The target is Proteinase inhibitor I78.

Target sequence: MASLPTPPREPQDSPEDYVGQEAAAAERLARERGWSTVRSLAPGTVITMEYRVGRLNFEVADGRVRRCWKG

Starting minibinder: DEPVSEKELKYLLNMYWMVANIADMLKREGKDKKAEKEFEKLAEEMEKDLQKLLKSKSKKEFLRIYKKYAKKINELEKKYPPIPKMEAKPFNQ

Backbone model:
Amino acid sequence: MASLPTPPREPQDSPEDYVGQEAAAAERLARERGWSTVRSLAPGTVITMEYRVGRLNFEVADGRVRRCWKG
Amino acid sequence: DEPVSEKELKYLLNMYWMVANIADMLKREGKDKKAEKEFEKLAEEMEKDLQKLLKSKSKKEFLRIYKKYAKKINELEKKYPPIPKMEAKPFNQ
Repeated sequence: MASLPTPPREPQDSPEDYVGQEAAAAERLARERGWSTVRSLAPGTVITMEYRVGRLNFEVADGRVRRCWKG
Repeated sequence: DEPVSEKELKYLLNMYWMVANIADMLKREGKDKKAEKEFEKLAEEMEKDLQKLLKSKSKKEFLRIYKKYAKKINELEKKYPPIPKMEAKPFNQ
């Protein structure tokens, strides 16, 4: 049974920790936990399939994080 | 057949990691079981094809896999609109 490589050098926190937080506070927390890039996106934003190691994505609506995923 | 480059392998791994993370996000939300299952299935298919590519190192296999999954990702984004929209750029470097 073979497994694929995992992304190196990413914090071991959970993306769900950020959902519901105020956007600026969530970004500061993510950087404190070691995420090198935080990308905040409006709902419906088109993104590329490029995965950036160490990037955490927020979908932000009404000043709060609604969704969070790595990449 | 030419060997696939490290950059090309990394690009497909990045696509796979992105799909897997979207599937995981949908599972955590628990609001759209159809989207969750389709993205999970896509991640599983990608994993199998990438495992074969890592063994074969074939450029032809890389191109087939890239085209296959860029198309499937695009189809799923059209089907499930509140999911973050992903755009596959042609790999023509």

Every structure and every effect on binding here is computed, a judgment from predicted interfaces with no measurement behind it.

## Positions 26 and 29

Q: What happens when the binder's first helix takes two mutations, leucine 26 to tyrosine and glutamate 29 to aspartate?

A: The modelled interface deteriorates, and the starting design stays. Leu26 only grazes the target's Arg67, while Glu29 forms a salt bridge with it. The mutant has no reliable pose, so either tyrosine's bulk or aspartate's shorter reach could be responsible.

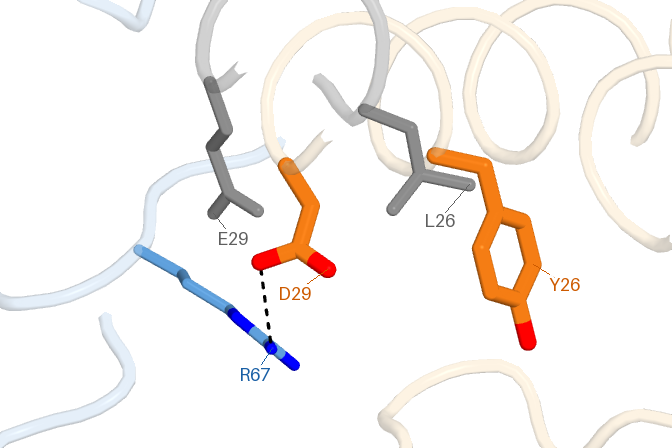
Leucine 26 to tyrosine and glutamate 29 to aspartate near the target's Arg67, with old side chains gray, new ones orange and target residues blue. In every panel, a dashed line is a polar contact in that particular model; the discussion ignores those that don't recur across predictions.

## Position 87

Q: How does glutamate 87 to glutamine, in the binder's terminal loop, fare?

A: The modelled interface holds steady, so the mutation is set aside. Both residues rest against the target's Val46 and form backbone hydrogen bonds with its Ile47 and Met49. Such bonds need no side-chain charge, which probably explains the tolerance.

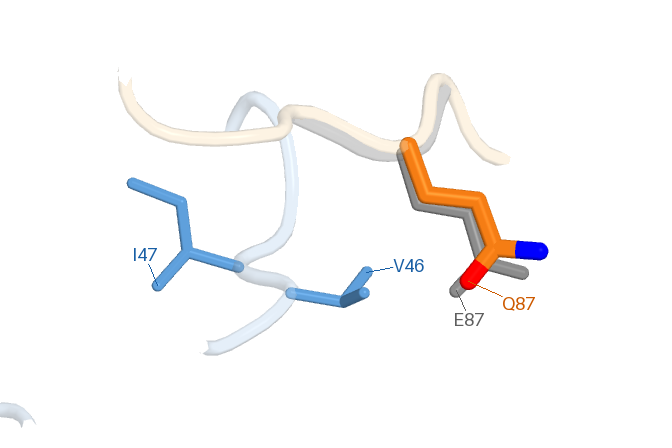
Glutamate 87 to glutamine beside the target's Val46 and Ile47.

## Position 47

Q: And the same exchange in the binder's second helix, glutamate 47 to glutamine?

A: Again the modelled interface is about the same, and the starting design remains. Either side chain lies against the target's Leu4, a contact that apparently does not need the charge.

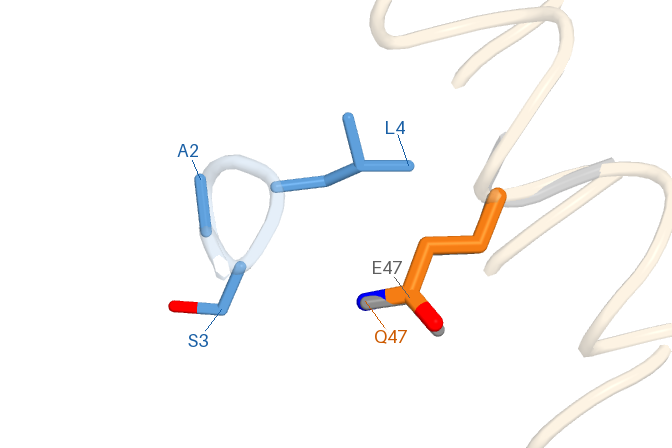
Glutamate 47 to glutamine near the target's Ala2, Ser3 and Leu4.

## Positions 22 and 89

Q: What comes of isoleucine 22 to leucine in the first helix, with lysine 89 to arginine in the loop?

A: The modelled interface hardly changes, and neither mutation is kept. Leucine meets the target's Trp69 as isoleucine does, and arginine turns a glancing contact with its Thr48 into packing. Meanwhile, the binder's Asn21 loses a hydrogen bond to the backbone of target Lys70.

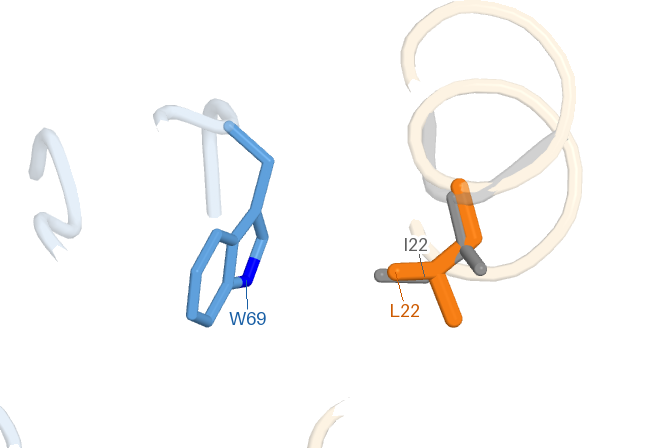
Isoleucine 22 to leucine beside the target's Trp69.

## Position 21

Q: Does asparagine 21 to threonine, in the first helix, make a difference?

A: The modelled interface improves, making this mutant the best design so far. Asparagine hydrogen-bonds to the target's Tyr51 and Lys70 backbone. Threonine keeps the backbone bond and packs against both residues, plausibly because it offers a methyl group alongside its hydroxyl. Elsewhere, binder Gln51 reaches target Met1, and binder Met18 leaves target Gly71.

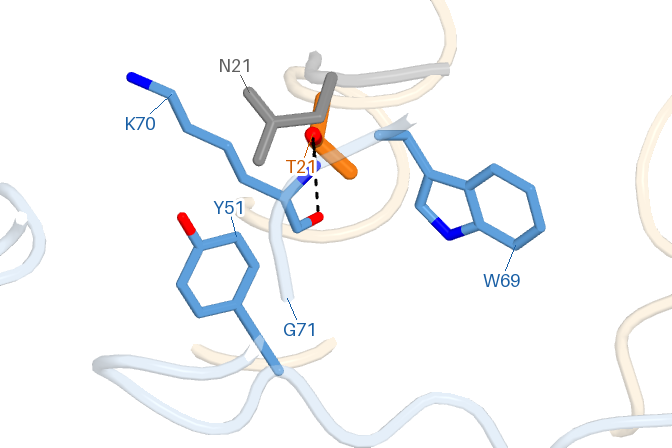
Asparagine 21 to threonine among the target's Tyr51, Trp69, Lys70 and Gly71.

## Positions 20 and 89

Q: What about alanine 20 to valine in the first helix, plus lysine 89 to proline in the loop?

A: Against the best design so far, the modelled interface stays level, so both are dropped. Neither residue at 20 touches the target consistently. Proline adds a contact with the target's Met49 that lysine lacks, while binder Gln51 loses target Met1.

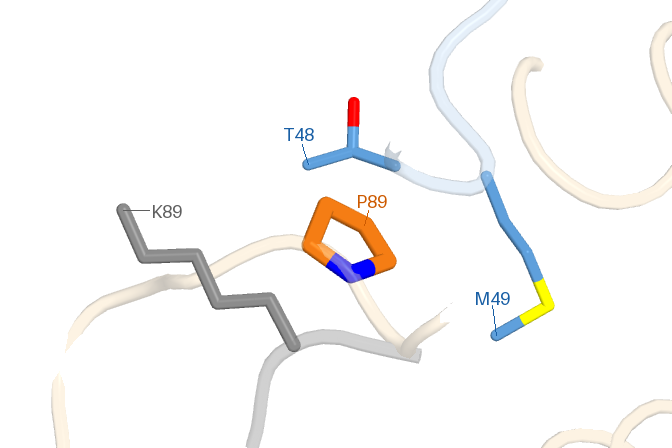
Lysine 89 to proline near the target's Thr48 and Met49.

## Positions 70 and 87

Q: Suppose alanine 70 to valine, in the binder's third helix, accompanies glutamate 87 to glutamine?

A: The modelled interface improves, and both mutations join Thr21 in the best design so far. Valine just brushes the target's Met49, where alanine has no steady contact. Gln87 retains the backbone bonds and adds packing on target Val46, and binder Asn14 gains a contact with target Glu50. Gln87 alone is neutral in the starting design, which hints at a role for valine, but valine is never tested alone.

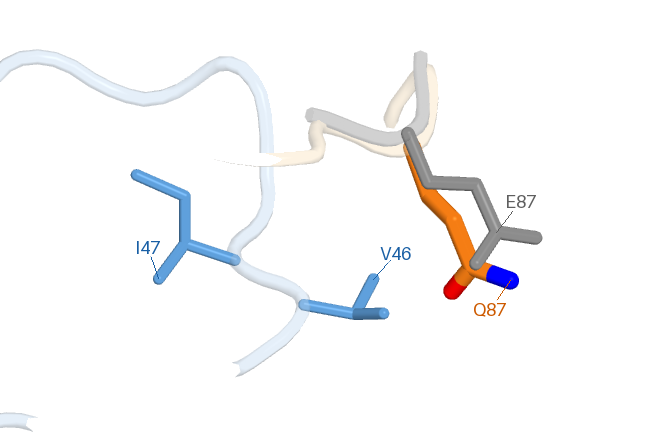
Glutamate 87 to glutamine next to the target's Val46 and Ile47.

## Position 18

Q: What follows from methionine 18 to alanine in the first helix?

A: There is little change in the modelled interface, and methionine stays. Alanine still touches the target's Met49 and also meets its Glu50, so a long side chain seems unnecessary here.

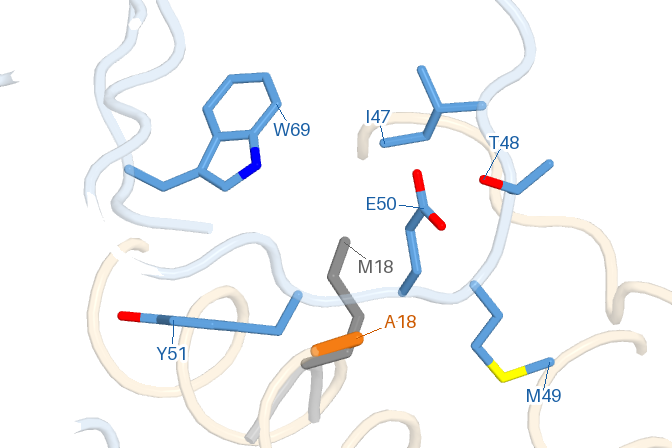
Methionine 18 to alanine near the target's Met49, Glu50 and Tyr51.

## Position 29

Q: How does the first helix respond to glutamate 29 to isoleucine?

A: The modelled interface deteriorates sharply, and the mutation is discarded. Isoleucine touches the target's Arg67 but cannot form glutamate's salt bridge. Binder Thr21 and Ile22 also lose their packing on target Lys70 and Trp69, despite new contacts elsewhere. The cost may therefore include a shift in how the helix sits.

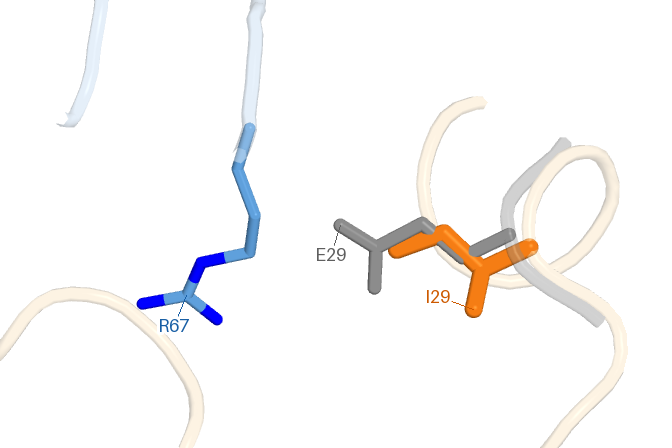
Glutamate 29 to isoleucine beside the target's Arg67.

## Position 28

Q: And next door, arginine 28 to tryptophan?

A: The modelled interface comes out much the same, so arginine remains. It lies against the target's Pro15 and hydrogen-bonds to the Cys68 backbone, whereas tryptophan packs against target Glu16 and Val19. One set of contacts may compensate for the other.

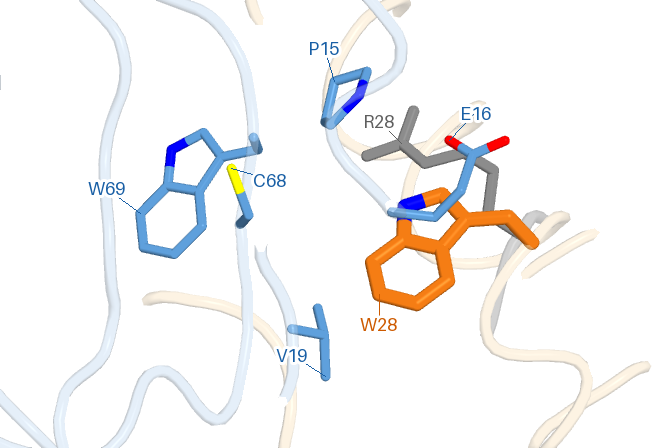
Arginine 28 to tryptophan near the target's Pro15, Glu16, Val19 and Cys68.

## Position 47 again

Q: What does glutamate 47 to leucine do in the binder's second helix?

A: The modelled interface deteriorates, and glutamate is retained. Both residues contact the target's Leu4, seemingly a natural partner for leucine. Yet binder Asn14 loses its packing on target Glu50 and its bond to the Tyr51 backbone, and binder Thr21 loses its packing on target Lys70. Since glutamine is tolerated, this position may prefer a polar tip, though the local contact does not show why.

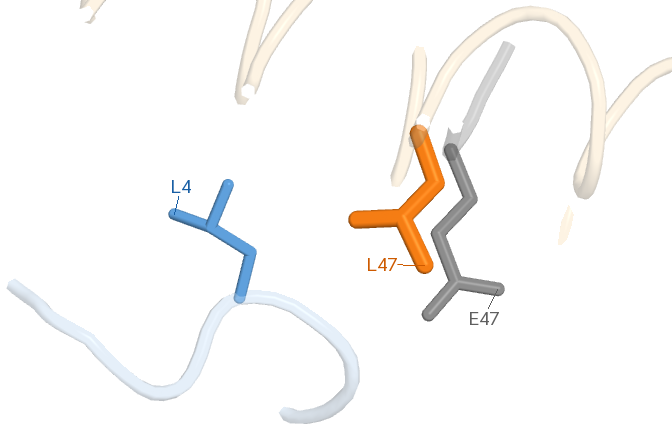
Glutamate 47 to leucine beside the target's Leu4.

## Position 21 again

Q: What is the effect of threonine 21 to tyrosine in the first helix?

A: A large deterioration of the modelled interface follows, so threonine stays. Threonine fits against the target's Tyr51 and Lys70, while the mutant has no dependable pose. The aromatic ring is probably too big for that space.

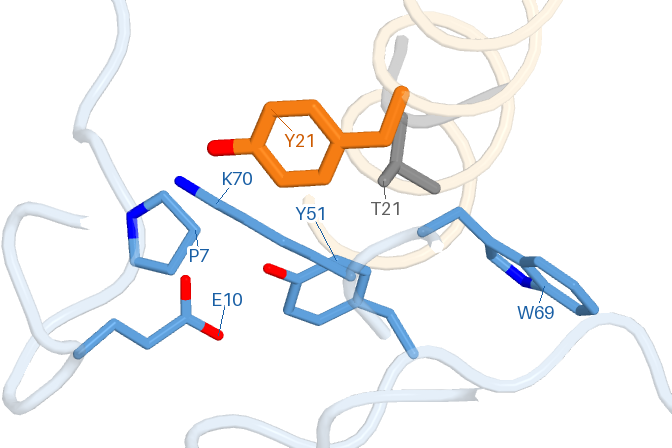
Threonine 21 to tyrosine among the target's Pro7, Glu10, Tyr51, Trp69 and Lys70.

## Position 82

Q: How does the loop take proline 82 to serine?

A: The modelled interface improves greatly, and this mutant becomes the best design so far. Both residues hydrogen-bond through their backbone to the target's Arg67, so the contacts do not explain the gain. Freed from proline's ring, the loop may settle more comfortably.

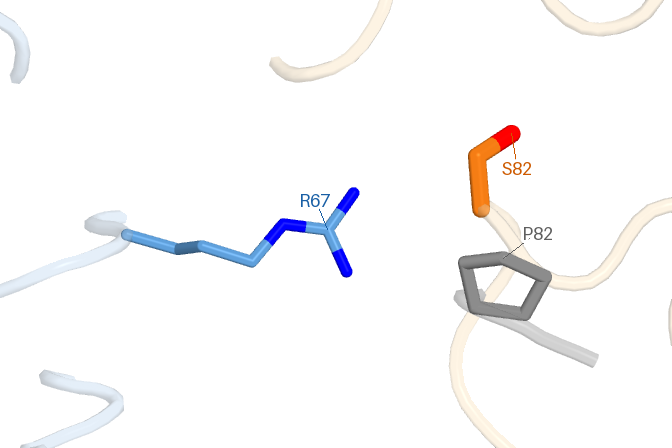
Proline 82 to serine beside the target's Arg67.

## Position 88

Q: Further along the loop, what of alanine 88 to tryptophan?

A: The modelled interface is essentially unmoved, and alanine stays. Both residues touch the target's Met49. With tryptophan, binder Met18 gains target Tyr51, but binder Ile22 and Ile73 lose target Trp69 and Met49, respectively. The added bulk seems merely to redistribute the packing.

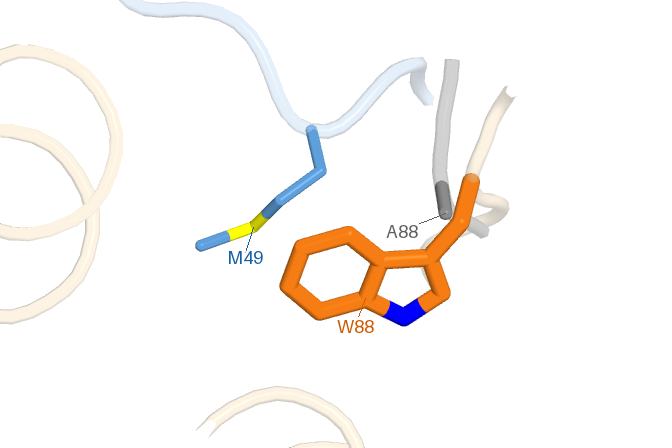
Alanine 88 to tryptophan beside the target's Met49.

## Position 84

Q: What happens with proline 84 to methionine, also in the loop?

A: The modelled interface deteriorates markedly, so proline is kept. It only skims the target's Ile47 and Arg67, yet without it no trustworthy pose emerges. Its rigidity may position the following binder residues, 85 to 87, for pairing with the target's backbone.

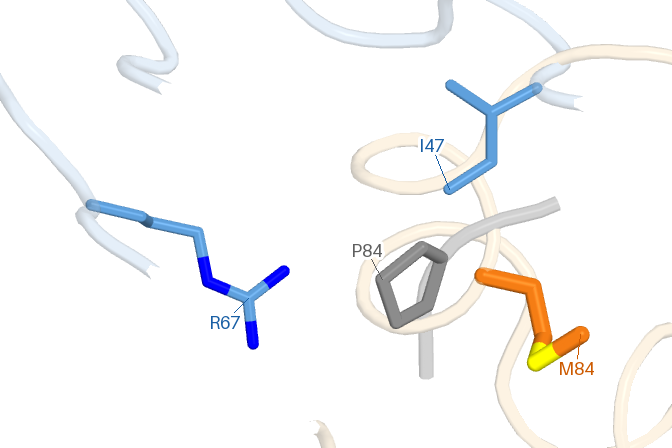
Proline 84 to methionine near the target's Ile47 and Arg67, with the mutant laid onto the earlier design's pose.

## Positions 21 and 29

Q: What if the first helix combines threonine 21 to aspartate with glutamate 29 to tryptophan?

A: The modelled interface neither gains nor loses appreciably, and neither mutation is carried forward. Aspartate keeps the packing on the target's Tyr51 and Lys70, replacing the bond to Lys70's backbone with a salt bridge. Tryptophan trades the salt bridge with target Arg67 for packing, and binder Arg28 gains a salt bridge with target Glu16. These effects cannot be separated, but the Arg67 salt bridge is evidently dispensable in this combination.

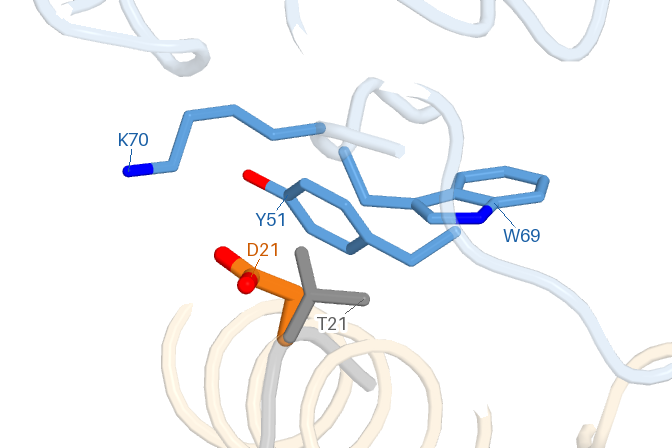
Threonine 21 to aspartate among the target's Tyr51, Trp69 and Lys70.

## What the target wants

The overall best design carries asparagine 21 to threonine, alanine 70 to valine, proline 82 to serine and glutamate 87 to glutamine. Its modelled interface is confidently predicted and far better than the starting one.

Final sequence: DEPVSEKELKYLLNMYWMVATIADMLKREGKDKKAEKEFEKLAEEMEKDLQKLLKSKSKKEFLRIYKKYVKKINELEKKYPSIPKMQAKPFNQ

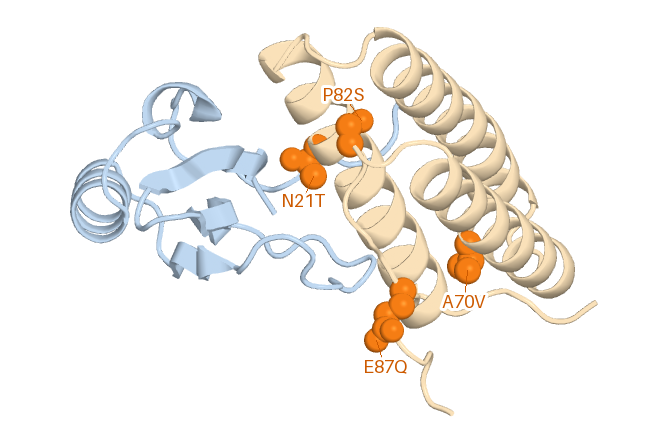
The final complex, with the target pale blue, the binder pale orange and side chains that differ from the start as orange spheres.

The predictions favor a largely hydrophobic first helix. Binder Trp17 covers target residues 5 to 7, Tyr51 and Val53 and hydrogen-bonds to the Pro5 backbone, while binder Ile22 and Met25 cover target Trp69. Binder Tyr16 and Leu50 gather around target Leu4. Of these positions, only 22 is varied, and it tolerates leucine.

Position 21 does best with a compact polar residue, threonine, against the target's Tyr51 and Lys70. Glutamate is the safest choice at 29, opposite target Arg67, and glutamate or glutamine suits binder position 47. Positions 18, 28 and 88 are more forgiving.

In the loop, the predictions favor serine at 82, proline at 84, and backbone pairing of residues 85 and 87 with the target's Ile47 and Met49, with Gln87 accompanied by Val70 in the third helix. They disfavor tyrosine at 21, isoleucine at 29, leucine at 47, methionine at 84, and the combination of Tyr26 with Asp29.